The target is a single-stranded DNA binding protein from unclassified Caudoviricetes.

Target sequence: MSTEITTSTAANPLAGMSATNGIFTTVKGDDFETKAKIFNAVNDAKPVSDLGGKPFEIADLVIESTEFVNEKTGEIEPAVRTIFITPSGDAYQAFSGPIFNAAKRILTLLGEPSQWPAPLKVRVTEEGSGKNRFYKLTLV

Starting nanobody, numbered sequentially along the chain: EVQLVESGGGQVETGGSLRLSCQASGSIEDLETLAWFRQRPGKEREFVATIIVFINLPTYGSSVKGRFTISRDNAKSTVYLQMNSLKPEDTAVYYCYAKDEDTPSWGQGTQVTVSS

All structures here are models, so every effect on binding is a prediction and not a measurement.

Trial 1 makes the edit L57F in the binder's CDR2, and versus the starting design it is predicted to bind worse. Leu57 packs against the target's Gly22 and Ile23, whereas phenylalanine keeps only Gly22, and framework contacts with the target's Glu4 and Glu75 also disappear. The rigid ring may fit less well than leucine's branched tip.

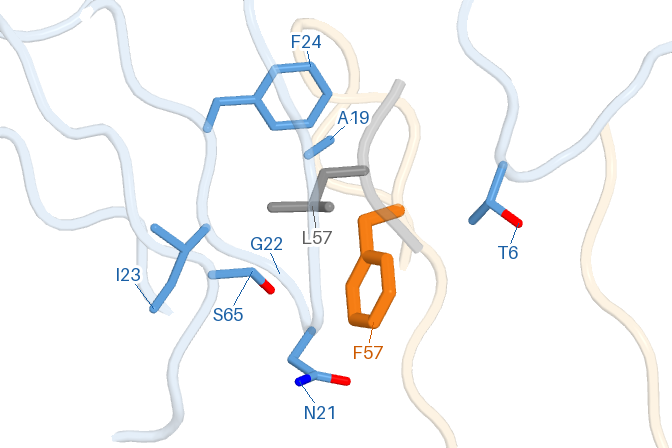
L57F near the target's Gly22 and Ile23, with the old side chain gray, the new one orange and target residues blue. The close-ups each come from a single predicted structure, whose polar contacts are dashed; the text goes by what most predictions agree on, which may be fewer bonds.

Trial 2 combines F54P and N56I in CDR2, and the computed outcome is strongly negative for binding. The variant has no reliable placement on the target. Phe54 had rested against the target's Leu14, Lys104 and Leu107, while Asn56 hydrogen-bonded to the backbone of target Thr6. Proline removes the aromatic ring and constrains the loop, and isoleucine lacks a polar side chain. Either could be responsible.

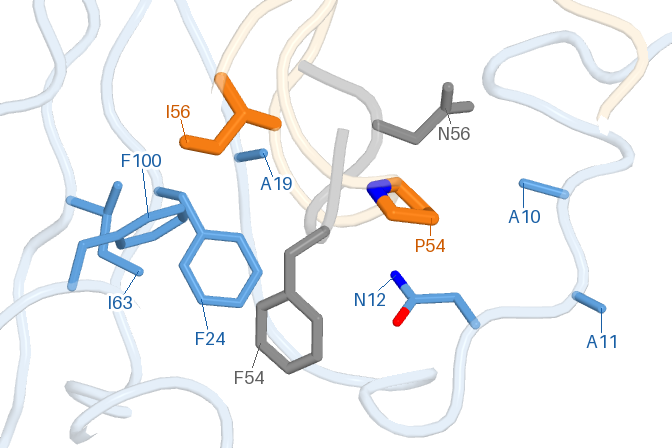
F54P and N56I laid onto the earlier pose, near the target's Phe24, Ile63 and Phe100.

Trial 3 evaluates N56V alone, which hurts predicted binding. Valine gives up the hydrogen bond to the target's Thr6 and finds no lasting contact in exchange, suggesting that asparagine's amide is useful in this pose.

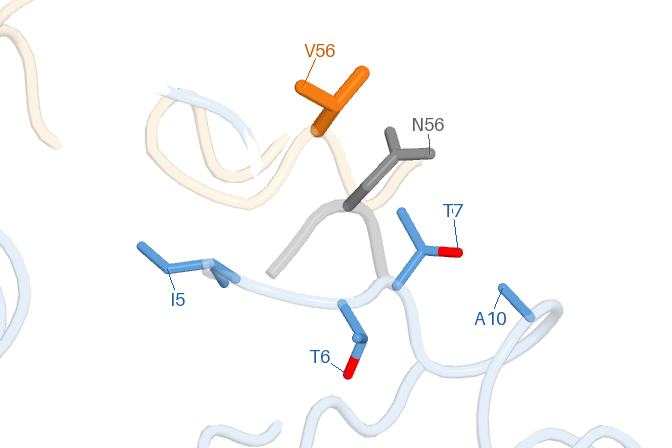
N56V beside the target's Ile5, Thr6 and Thr7.

In trial 4, the E101N variant shows essentially unchanged predicted binding. This CDR3 residue still hydrogen-bonds to the target's own Asn101 and now packs on target Pro98, while framework contacts with target Ser2 and Glu4 drop away. The negative charge seems dispensable, but the edit is not kept.

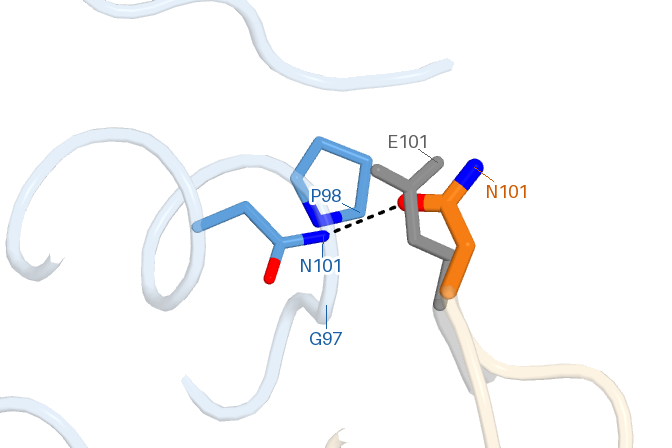
E101N with the target's Gly97, Pro98 and Asn101.

In trial 5, D30E is neutral as far as modeled binding goes. Both acidic side chains in this CDR1 position only graze the target's Lys104, so the extra length apparently reaches nothing useful. Asp30 stays.

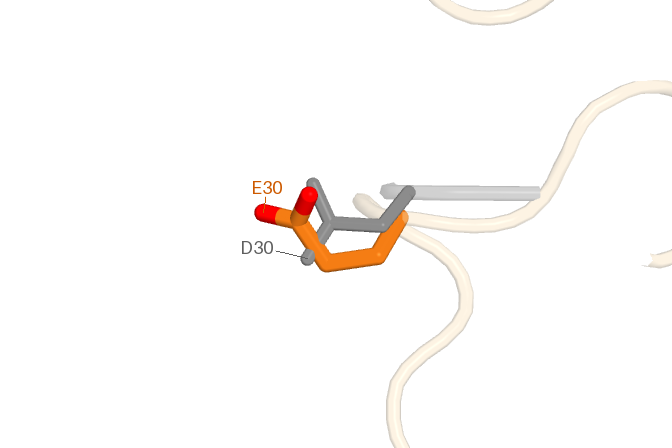
D30E, with no target residue close enough to be drawn.

Trial 6 pairs T33V with K99M, and versus the working design it is expected to bind far worse. The binder's Thr33 had packed on the target's Pro78, and its Lys99 had hydrogen-bonded to that proline's backbone. Both replacements preserve approximate size while removing a polar group. No dependable complex emerges, and their effects cannot be separated.

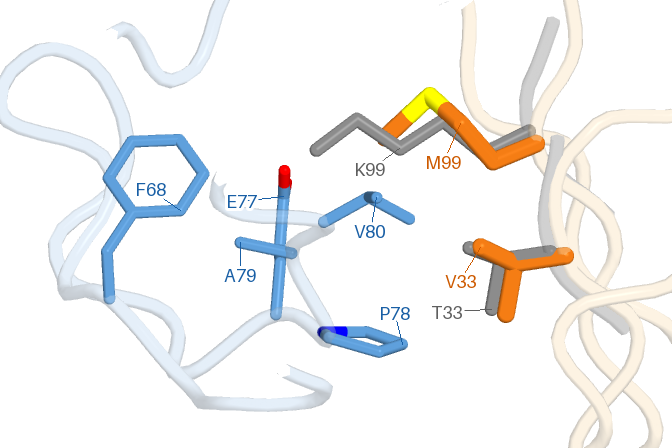
T33V and K99M near the target's Glu77, Pro78 and Val80.

Trial 7 introduces L57I and T59I, with a computed outcome that is sharply negative for binding and a pose too uncertain to interpret. Binder residue 59 loses the hydroxyl that bonded to the target's Ser65, and residue 57 now branches nearer its backbone. Either change might unsettle CDR2 against the target's strands.

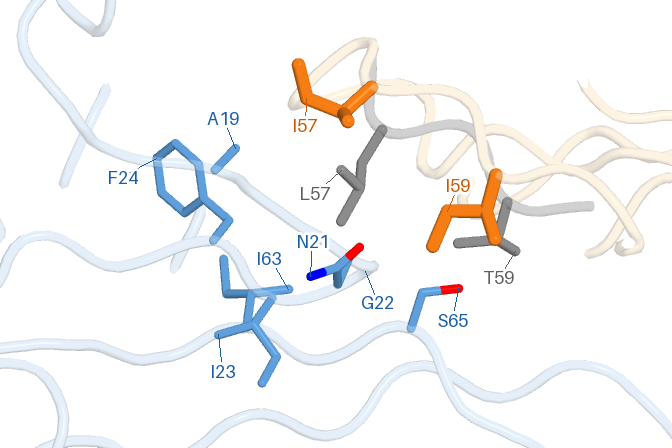
L57I and T59I near the target's Gly22, Ile23 and Ser65.

Trial 8 tests N56L with P104Y, which greatly hurts predicted binding and leaves no convincing docking arrangement. Leucine, like valine, cannot supply the side-chain bond to the target's Thr6. The binder's Pro104 only brushed target Glu77, but replacing it could reshape CDR3, so the loss cannot be assigned to position 56 alone.

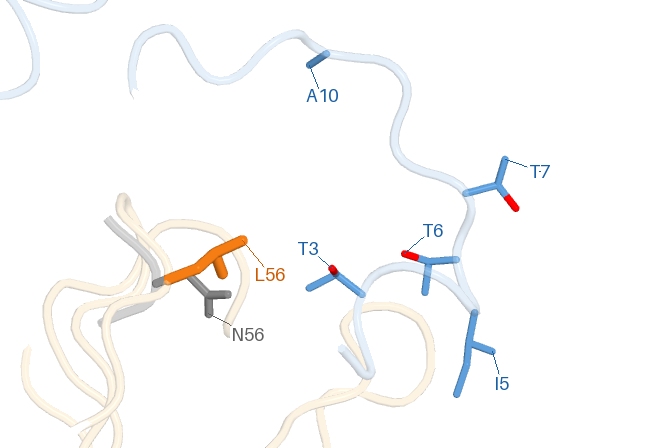
N56L beside the target's Ile5, Thr6 and Thr7.

In trial 9, the variant carrying D30G and E32K shows much poorer predicted binding, again without a trustworthy pose. The binder's Glu32 had packed on the target's Val80 and Phe100. Together the edits remove two negative charges and add a positive one in a loop near target Lys104. Repulsion is plausible, as is a loosening of CDR1 by glycine.

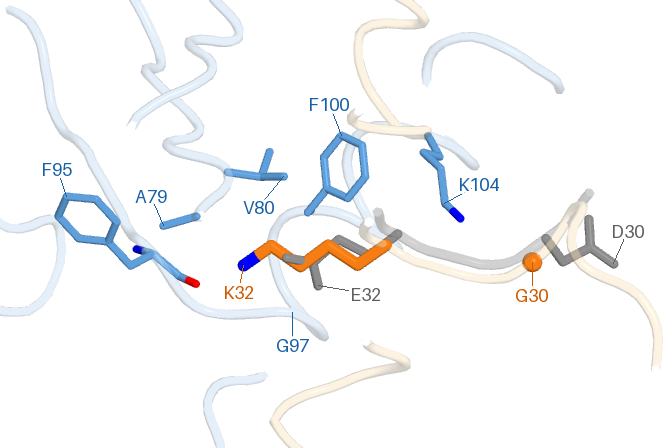
D30G and E32K laid onto the earlier pose, near the target's Val80, Phe100 and Lys104.

In trial 10, L34V with E101N is highly beneficial for modeled binding and becomes the working design. The pose shifts: the binder's Glu29 gains a backbone hydrogen bond to target Lys104, its Glu32 moves from target Val80 to Gly97, and its Arg19 and Ser71 release target Glu4. Binder Asn101 packs on target Pro98. Because E101N alone was neutral, the gain points to L34V, by itself or in partnership. Neither leucine nor valine at 34 makes steady target contact, so the smaller side chain probably acts indirectly, by reseating CDR1.

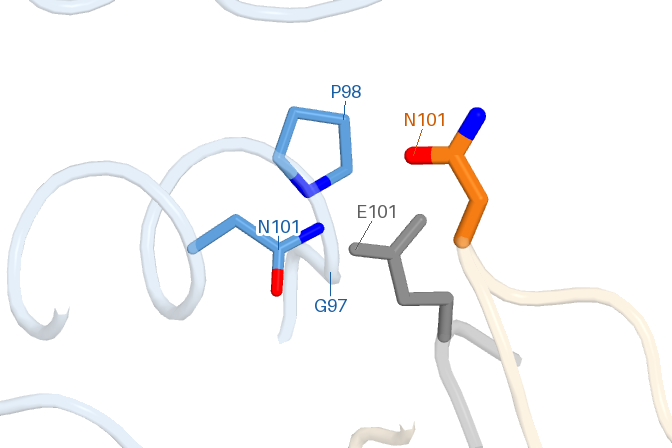
E101N in the double variant, with the target's Gly97, Pro98 and Asn101.

Trial 11 makes the edit T33N, which is predicted to bind better than the working design and is carried forward. Residue 33 moves its packing from the target's Pro78 to Val80, and the framework's Phe47 now meets Pro78, although binder Lys99 loses its bond to that proline's backbone. Improved packing along this strand may outweigh the lost bond.

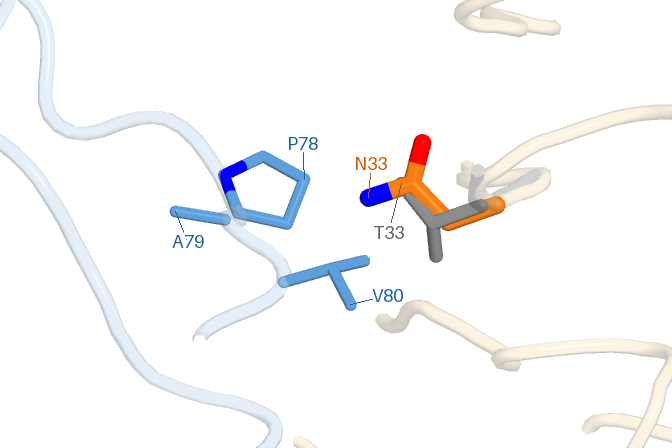
T33N beside the target's Pro78, Ala79 and Val80.

Trial 12 tries L57K, and the computed outcome is heavily negative for binding. Lysine keeps contact with the target's Gly22 but not Ile23. Elsewhere, binder Asp30 loses a backbone bond to target Lys104, while binder Glu32 gains a bond to target Gly97. A long, charged side chain seems poorly suited to leucine's nonpolar site.

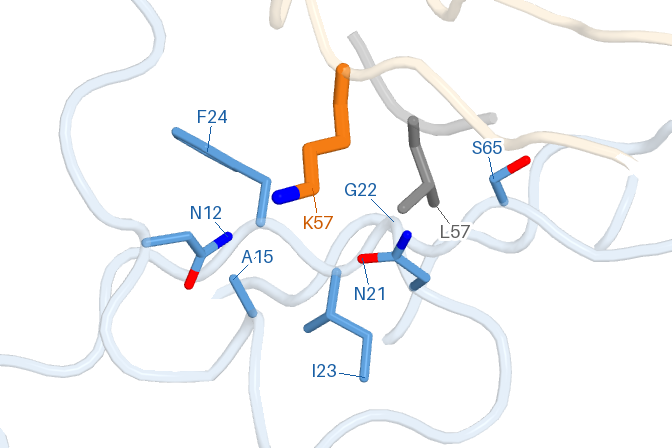
L57K near the target's Gly22, Ile23 and Phe24.

Trial 13 evaluates E29L with I55V, which helps predicted binding, and both edits join the working design. Residue 29 still bonds to the target's Lys104, as a backbone interaction needs no particular side chain. The shorter Val55 stays on target Phe24 but leaves Ile63, and binder Glu32 gains a hydrogen bond to the backbone of target Gly97. That bond also appeared with L57K, so the contacts do not fully explain the gain, and neither edit can be credited alone.

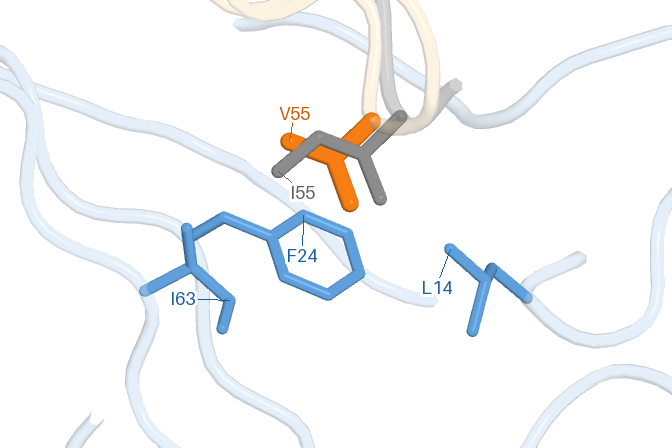
I55V with the target's Leu14, Phe24 and Ile63.

In trial 14, the N101D variant shows about the same predicted binding and is not adopted. Aspartate sits only loosely against the target's Gly97, Pro98 and Asn101, while binder Asn33 picks up a bond to the backbone of target Pro78. Position 101 again appears indifferent to negative charge.

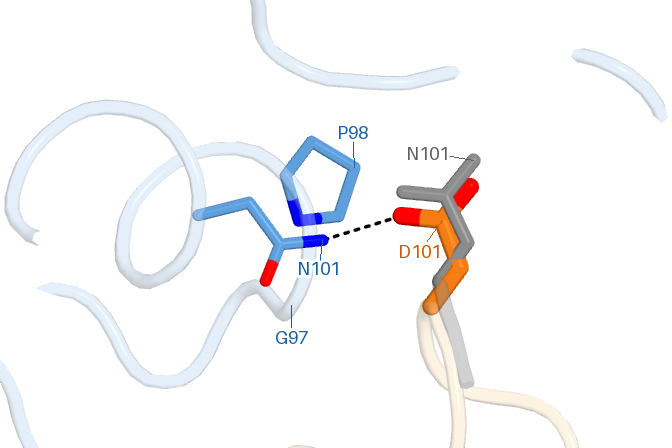
N101D with the target's Gly97, Pro98 and Asn101.

In trial 15, L29R with D102A is detrimental to modeled binding. Arg29 preserves the backbone bond to target Lys104, but Ala102 cannot replace aspartate's bond to the backbone of target Gly97. Binder Leu31 also lets go of target Lys104, and binder Glu32 of target Phe100. Both the missing carboxylate and the added positive charge could weaken the hold on this helix.

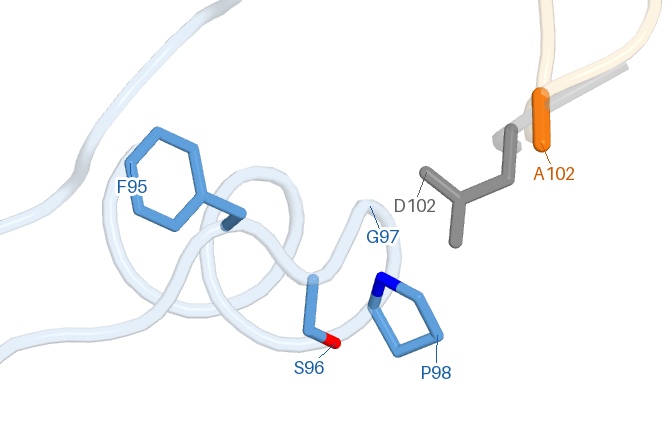
D102A near the target's Ser96, Gly97 and Pro98.

Trial 16 combines F54Y and L57F, and versus the working design it is expected to bind far worse. Tyr54 forms hydrogen bonds with the target's Lys104 and Thr108 but gives up packing on Leu14 and Leu107, possibly a poor exchange at a largely nonpolar site. Phe57 touches both target Gly22 and Ile23 this time, yet it was unfavorable alone and may share the responsibility.

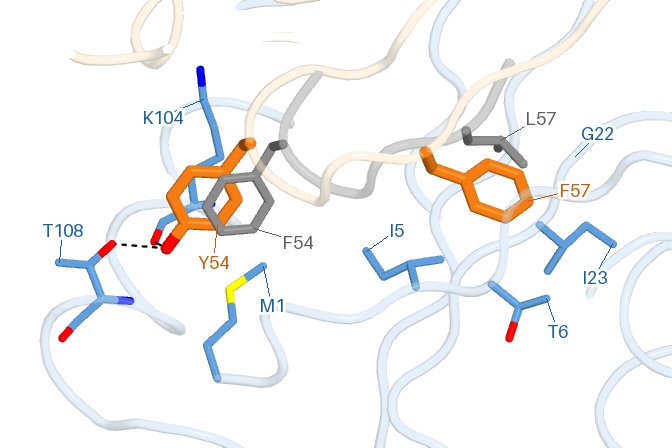
F54Y and L57F near the target's Gly22, Ile23, Lys104 and Thr108.

The best design overall comes from trial 13. It carries E29L, T33N, L34V, I55V and E101N, has a confidently modeled interface, and is predicted to bind far better than the start.

Final sequence: EVQLVESGGGQVETGGSLRLSCQASGSILDLENVAWFRQRPGKEREFVATIIVFVNLPTYGSSVKGRFTISRDNAKSTVYLQMNSLKPEDTAVYYCYAKDNDTPSWGQGTQVTVSS

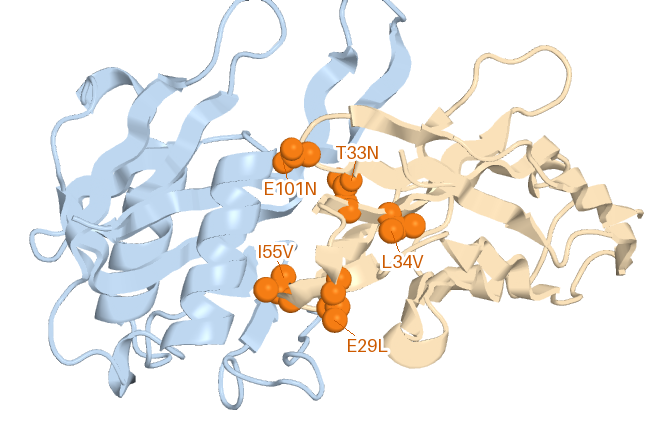
The final complex, with the target pale blue, the binder pale orange and the side chains that differ from the start as orange spheres.

The predictions favor a binder that holds the target's helix with hydrogen bonds and covers the neighboring surface with nonpolar side chains. On the helix, the backbone of binder residues 29 to 31 engages target Lys104, while the binder's acidic Glu32 and Asp102 bond to target Gly97. Position 101 accepts an amide or an acid, and the smaller valine is favored at 34.

In CDR2, the models favor aromatic Phe54 against target Leu14, Lys104 and Leu107, compact Val55 against Phe24, and Leu57 against Gly22 and Ile23. Along the target's strands, binder Ile52 and Asn33 cover Val80, the hydroxyl of binder Thr59 bonds to Ser65, and the binder's aromatic Phe37, Phe47 and Tyr97 gather around Pro78. Binder Arg45 adds a salt bridge to target Glu75.

The predictions argue against phenylalanine or lysine at binder position 57 and, at least in the starting pose, a nonpolar residue at 56. On the weaker evidence of paired edits, they also discourage replacing Phe54, adding positive charge to CDR1, or removing the polar groups at 59 and 102.